# Substitutions in a nanobody against an Actinomadura EspG family protein

The target is an ESAT-6 protein secretion system EspG family protein from Actinomadura.

Target sequence: MGELMGGFDELPRVRRGPLPSLYAALRRRAPQVATVRPDGGGGLLHVSYRGQEGRVVWDDDREQFAWHSGGSGQIGSDVEKAAELIAWALGARTGPATSG

The site combines a helix bearing Lys81, Leu85, Trp88, Ala89 and Leu90, strands bearing Gln52, Glu53 and Trp67, and a glycine-rich loop. The binder is a 126-residue nanobody (VHH).

Starting sequence: EVQLVESGGGLVQPGGSLRLSCAASGRGFSSLSLAWYRQAPGKGRELVAGIRSDGSTYYADSVKGRFTISRDNAKNTLYLQMNSLRPEDTAVYYCAASRSMLEILGPNIGKPGVYWGQGTLVTVSS

Folding the sequences together gives this model.
């Protein structure tokens, strides 16, 4: 019997949060953008390309991504569109939203 | 230093069209990244469209298919062609310029290279 026991004992999976989802989307759509993972404590996603750098947060009050430091730096709530805008802003081309 | 002056705003009926212009003075227009922002009454300023120095464009979903951003480097002018206007397009429209699109879109402390125009009012109403 090749059944894996993990499936029966697993708790319901927690959906990825906004920043890990954005990280994954950037890695897929714009791998040339250097992206530092949100690793549990910082609440920031650091992005860079060709000497330009930005920091992205999830704004809980507005339920959207935003550039760190506030102001007019709203990015939006949709992960794929946020990745597209961020990469485009850094000067990086993006792949298709559905690329594998 | 770059100076930006918008024009072309006005009152228009729903379904109508307007073309906004943003005339730039100073050097290096062809190397600039450019954007249109708008601010409706009581709202924050939001990105409408952007165009990098390489000609690539970005549009907010709310205007995609209706608005077209373009630039004429010979005339040092940025344009926004607005078609199929709706009452929710009512806002003051601003142009912005920088050598870095990220500086236009992201907040930067000490924004010495980001330039804004004074804005032009677009009102879409019967």
């Amino acid at each position: 019997m090749g059944e894996l026991m993990g499936g029966f004992d697993e708790l319901p999976r927690v959906r990825r949060g906004p920043l890990p989802s954005l990280y994954a989307a950037l890695r897929r759509r714009a791998p040339q953008v250097a992206t530092v993972r949100p690793d549990g404590g910082g609440g920031l996603l650091h992005v860079s390309y060709r000497g330009q750098e930005g920091r992205v947060v999830w704004d809980d009050d507005r339920e959207q991504f935003a550039w760190h430091s506030g102001g007019s730096g709203q990015i939006g709530s949709d992960v794929e569109k946020a990745a597209e805008l961020i990469a485009w802003a850094l000067g990086a081309r993006t792949g298709p939203a559905t690329s594998g | 230093e770059v100076q930006l002056v918008e024009s072309g705003g006005g009152l228009v009926q729903p379904g109508g069209s307007l073309r906004l212009s943003c005339a730039a003075s100073g050097r290096g227009f062809s190397s600039l990244s450019l954007a249109w922002y708008r601010q409706a009454p009581g709202k924050g300023r939001e990105l409408v469209a952007g165009i990098r120095s390489d000609g690539s464009t970005y549009y907010a979903d709310s205007v995609k298919g209706r608005f077209t951003i373009s630039r004429d480097n010979a005339k040092n002018t940025l344009y926004l062609q607005m078609n199929s206007l709706r009452p929710e397009d009512t806002a003051v429209y601003y142009c912005a310029a920088s050598r870095s699109m990220l500086e236009i879109l992201g907040p930067n402390i000490g924004k010495p290279g980001v330039y804004w125009g004074q804005g032009t009012l677009v009102t879409v109403s019967s």

Residues are numbered sequentially along each chain, not by an antibody scheme. All structures and outcomes are computational predictions, with no experimental measurement behind them. Each variant is compared with the parent sequence, the best design so far.
 
## Variant 1

What follows from isoleucine in place of Leu102 and arginine in place of Ile109, both in the binder's CDR3?

Prediction: The modelled interface improves, and this becomes the parent sequence. Ile102 still rests against target Trp67 and Ala89, and trades Gln52 and Glu53 for hydrophobic Leu90. A backbone hydrogen bond to Ala89 is lost, as is the contact of binder Leu105 with target Trp88. Position 109 makes no lasting contact before or after. Better nonpolar packing may contribute, but the two substitutions cannot be separated.

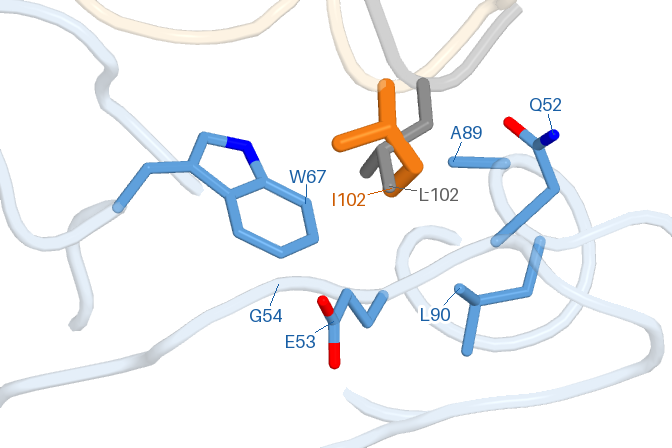
Isoleucine (orange) in place of Leu102 (gray), with target residues including Trp67, Ala89 and Leu90 in blue. These views use one predicted model apiece and draw its polar contacts as dashes; some don't hold up in repeat predictions, and the text doesn't count them.

## Variant 2

How does the binder fare with leucine in place of Met101 in CDR3?

Prediction: The substitution is predicted to be strongly deleterious and is dropped. Met101 lies against target Trp88 and Ala89, whereas the variant cannot be placed reliably on the target. Both side chains are hydrophobic, so shape may matter, though there are no dependable new contacts to explain the loss.

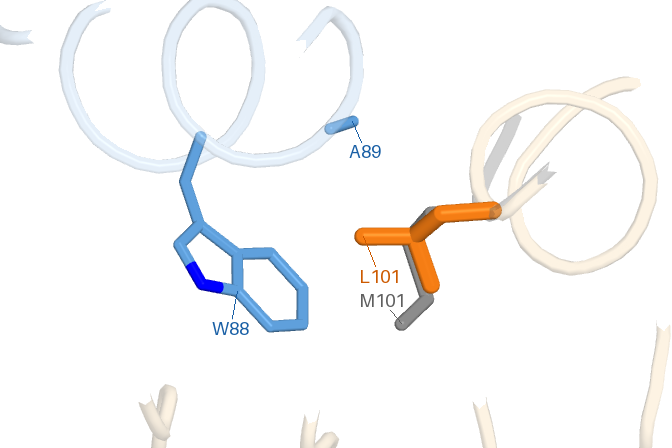
Leucine in place of Met101, with target Trp88 and Ala89.

## Variant 3

What does threonine in place of Ile102 do in CDR3?

Prediction: It is computed to be neutral, and Ile102 stays. Threonine keeps the contacts with target Trp67, Ala89 and Leu90 and adds a hydrogen bond to the Glu53 backbone. Both residues branch at the beta carbon, and the new bond may offset the smaller nonpolar surface.

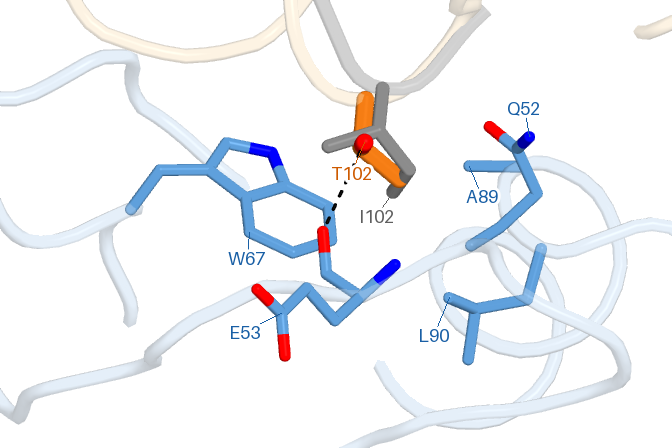
Threonine in place of Ile102, with target Glu53, Trp67, Ala89 and Leu90.

## Variant 4

What happens with glycine in place of Ser56 in CDR2 and leucine in place of Ile102 in CDR3?

Prediction: The modelled interface deteriorates, so neither is kept. Glycine lacks serine's hydroxyl and hydrogen-bonds to target Trp88 through its backbone instead. Leu102 gives up target Leu90 for Gln52 and Glu53, while binder Leu105 regains Trp88. Either substitution could be responsible.

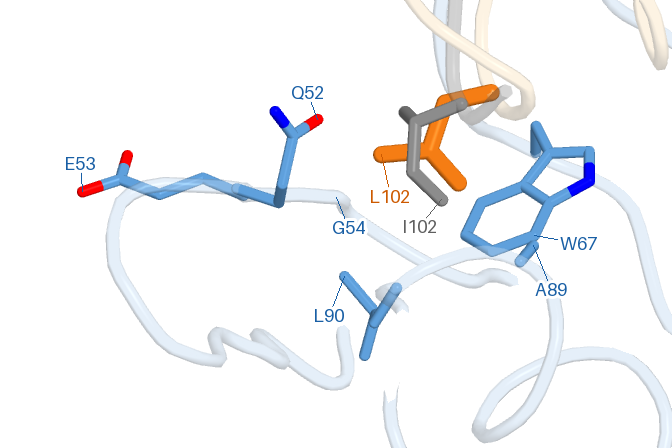
Leucine in place of Ile102, with target Gln52, Glu53, Trp67, Ala89 and Leu90.

## Variant 5

What is the effect of lysine in place of Gly106 in CDR3?

Prediction: Lysine is predicted to be beneficial and joins the parent sequence. Glycine only grazes target Trp67 and Gly73, while lysine packs against Trp67 and hydrogen-bonds to the Glu53 backbone. Its long aliphatic stem plausibly covers aromatic surface that glycine cannot reach.

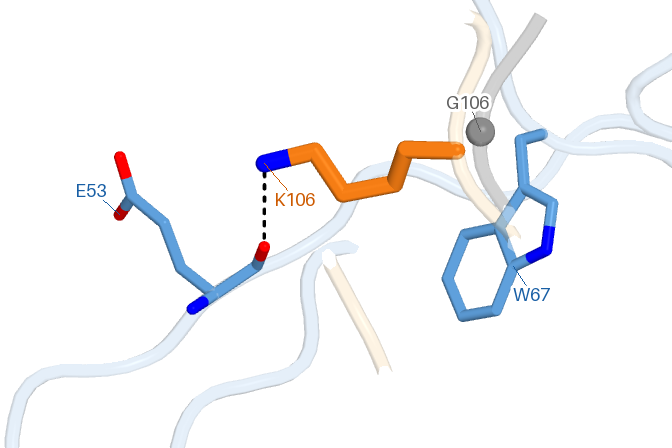
Lysine in place of Gly106, with target Glu53 and Trp67.

## Variant 6

How does methionine in place of Arg52, in the binder's CDR2, compare?

Prediction: It is computed to be unfavorable, and Arg52 remains. Arginine contacts target Trp88 and Gly91 and hydrogen-bonds to the backbone of Trp88 and Ala89. Methionine touches Trp88 and Ala89 without those bonds. The backbone carbonyls at this helix end probably favor a hydrogen-bond donor.

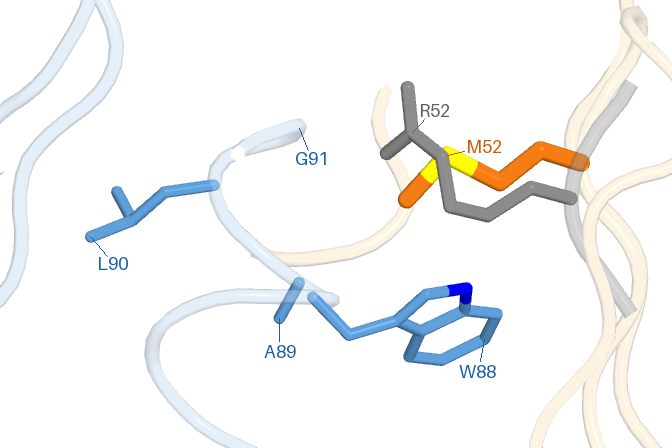
Methionine in place of Arg52, with target Trp88, Ala89 and Gly91.

## Variant 7

What about valine in place of the same Arg52?

Prediction: Valine is predicted to be very harmful and is discarded. No trustworthy placement of the binder emerges. Short and nonpolar, valine presumably supplies neither arginine's bonds to the target backbone nor its reach across target Trp88.

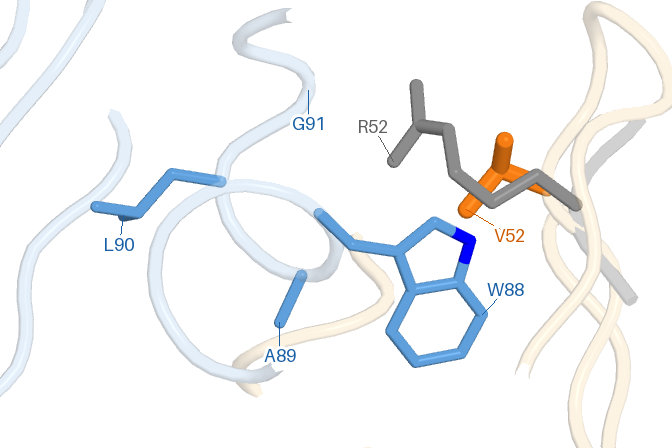
Valine in place of Arg52, with target Trp88, Ala89 and Gly91.

## Variant 8

What results from glycine in place of Tyr58 in CDR2 and phenylalanine in place of Leu105 in CDR3?

Prediction: The modelled interface deteriorates sharply, and the parent sequence stands. Tyr58 covers target Leu85 and Trp88, but glycine hardly reaches Trp88. Phe105 keeps leucine's contacts with target Leu85 and Ala89 and adds Trp67 and Trp88. Losing the tyrosine ring, accommodating the phenylalanine, or both may account for the decline.

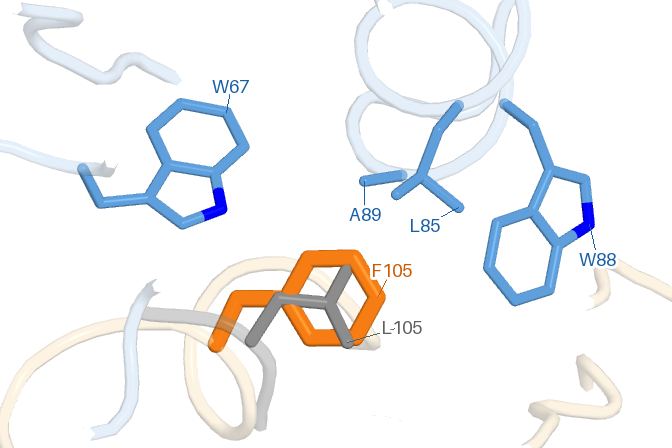
Phenylalanine in place of Leu105, with target Trp67, Leu85, Trp88 and Ala89.

## Variant 9

How does the design respond to leucine in place of Pro107 in CDR3?

Prediction: This substitution is predicted to be helpful and is carried forward. Proline contacts target Trp67, while leucine lies along Ser72 and Gly73. Binder Lys106 now meets target Gly70 and forms backbone-to-backbone hydrogen bonds with Gly71 and Gly73. The bonds from binder Ser100 to target Gln52 and from Lys106 to target Glu53 disappear. Removing proline's ring may free CDR3 to pair with the target loop.

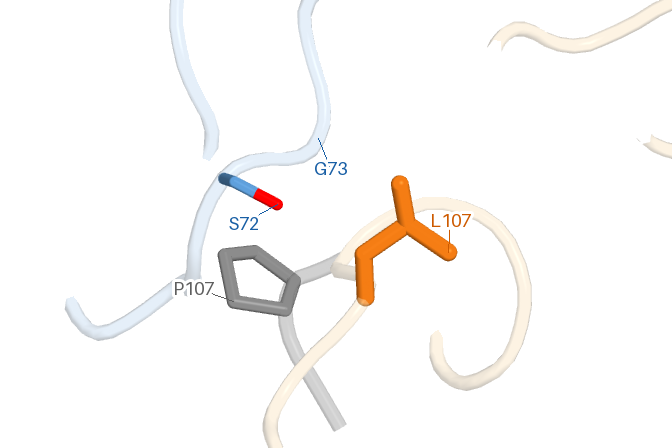
Leucine in place of Pro107, with target Ser72 and Gly73 and the old binder superimposed on the new pose.

## Variant 10

What does alanine in place of Lys111 do in CDR3?

Prediction: It is predicted to be harmless, without enough gain to be adopted. Neither residue holds a stable contact with the target. Elsewhere, binder Ser100 regains its bond to target Gln52, and binder Lys106 gains target Ser69 while losing Gly70 and the bond with Gly71. These shifts appear to balance.

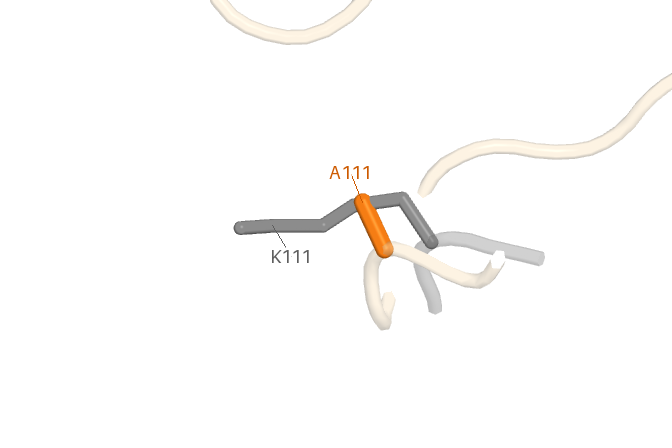
Alanine in place of Lys111, with no target residue near enough to draw.

## Variant 11

What is expected of tryptophan in place of Leu105 in CDR3?

Prediction: Tryptophan is computed to be highly unfavorable, so Leu105 stays. It retains leucine's contacts with target Trp67 and Leu85, adds Ile75 and Ala89, and hydrogen-bonds to the Gln74 backbone. Binder Ser100 also recovers its bond to target Gln52. These gains do not explain the result, although the large ring may strain the fit between strand and helix.

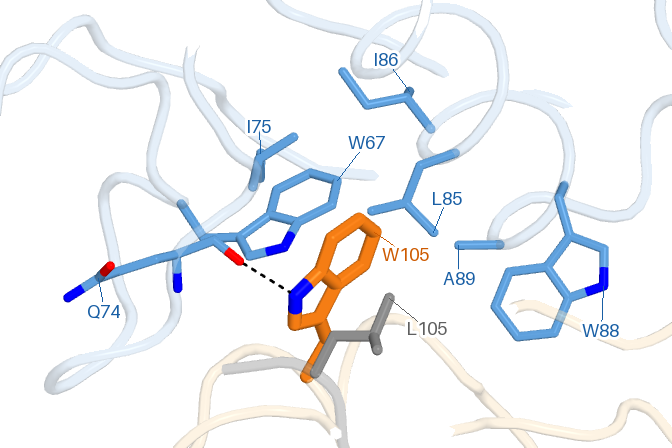
Tryptophan in place of Leu105, with target Trp67, Gln74, Ile75, Leu85 and Ala89.

## Variant 12

What follows from asparagine in place of Ser33 in CDR1 and glycine in place of Ser56 in CDR2?

Prediction: The pair is predicted to be neutral and is not retained. Position 33 has no persistent target contact either way. Gly56 loses the side-chain hydrogen bond to target Trp88 but keeps the backbone one. The hydroxyl thus seems dispensable, which hints, without proof, that Leu102 is the liability in variant 4.

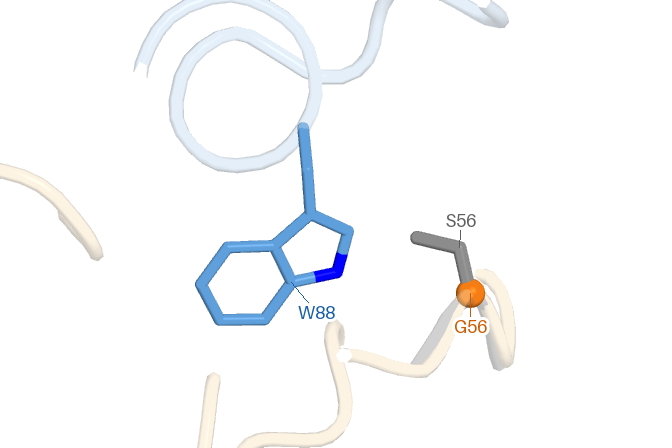
Glycine in place of Ser56, with target Trp88.

## Variant 13

How does aspartate in place of Ser100 in CDR3 fare?

Prediction: The modelled interface is about as good as before, and Ser100 remains. Both residues only brush target Gln52, so the added negative charge probably has little to act on.

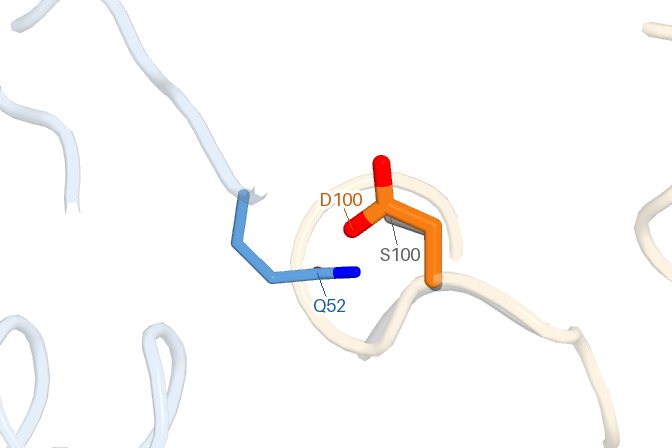
Aspartate in place of Ser100, with target Gln52.

## Variant 14

What is the effect of valine in place of Ile51 in CDR2?

Prediction: Valine is computed to be neutral, leaving the parent sequence unchanged. Either residue makes only marginal contact with target Trp88, and the smaller one preserves the branched, hydrophobic character.

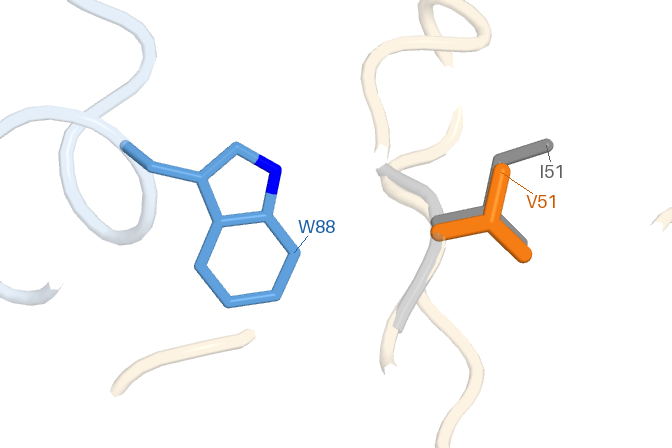
Valine in place of Ile51, with target Trp88.

## Variant 15

What happens with isoleucine in place of Met101 in CDR3?

Prediction: The substitution is predicted to be harmless, though Met101 is kept. Isoleucine maintains the packing against target Trp88 and Ala89. Along the target loop, binder Lys106 shifts from Gly70 and Gly71 to Ser69 and Ser72, and binder Asn108 moves its packing from Gly70 to Gly71. The contrast with leucine, an isomer, suggests that shape matters here beyond size or hydrophobicity.

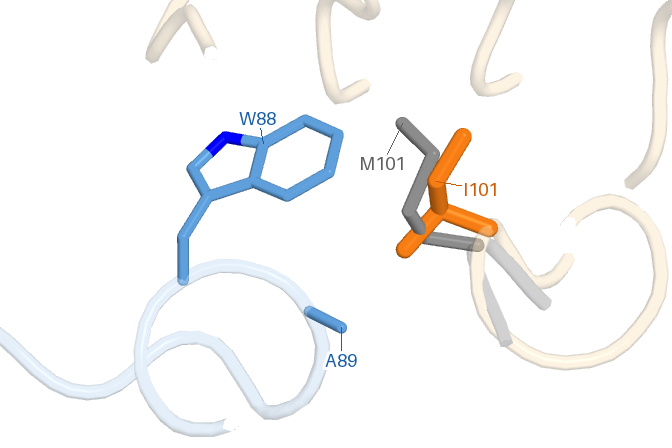
Isoleucine in place of Met101, with target Trp88 and Ala89.

## Variant 16

How does leucine in place of Lys106 in CDR3 compare?

Prediction: The modelled interface holds roughly level, and Lys106 stays. Leucine keeps the packing against target Trp67 and the backbone bond with Gly73, loses Gly70, and bonds with Ser72 instead of Gly71. Binder Leu105 loses target Leu85, and binder Asn108 loses its bond to target Gly71. A positive charge at position 106 appears unnecessary.

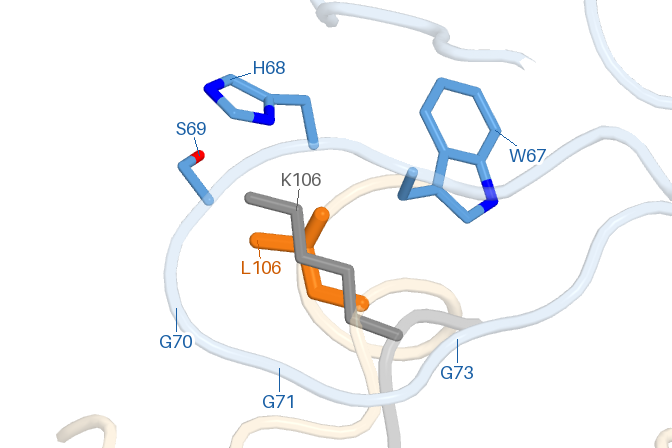
Leucine in place of Lys106, with target Trp67, Gly70, Gly71 and Gly73.

## What the predictions favor

The best design is variant 9, whose predicted interface is confident and far better than the starting one. It carries isoleucine in place of Leu102, lysine in place of Gly106, leucine in place of Pro107 and arginine in place of Ile109.

Final sequence: EVQLVESGGGLVQPGGSLRLSCAASGRGFSSLSLAWYRQAPGKGRELVAGIRSDGSTYYADSVKGRFTISRDNAKNTLYLQMNSLRPEDTAVYYCAASRSMIEILKLNRGKPGVYWGQGTLVTVSS

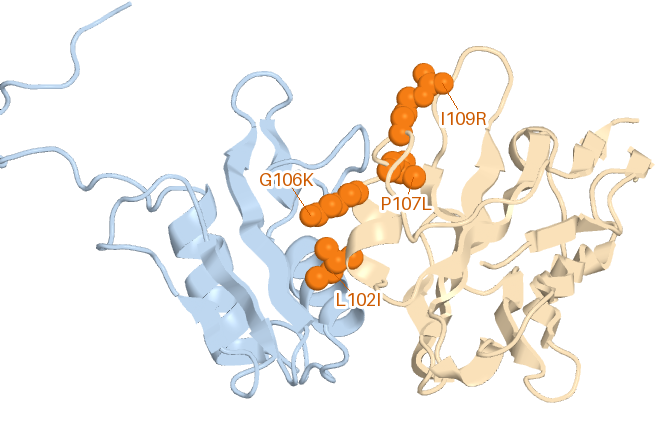
The final complex, with the target pale blue, the binder pale orange and side chains that differ from the start as orange spheres.

At the target helix, the predictions favor a long hydrogen-bond donor, binder Arg52, alongside hydrophobic cover for target Leu85, Trp88, Ala89 and Leu90. The binder provides that cover with methionine or isoleucine at 101, beta-branched isoleucine or threonine at 102, leucine at 105 and the ring of Tyr58. Its framework Asp61 forms a salt bridge with target Lys81, whose contribution is untested.

At target Trp67 and the adjoining loop, they favor aliphatic bulk at binder position 106, from lysine or leucine, and leucine over proline at 107, with CDR3 hydrogen-bonding to the loop's backbone. Binder positions 33, 51, 56, 100 and 111 tolerate the substitutions tried.

The predictions argue against methionine or valine at binder position 52, leucine at 101, tryptophan at 105, and glycine at 58 combined with phenylalanine at 105. Neither a similar side chain nor a longer list of contacts guarantees a better modelled interface.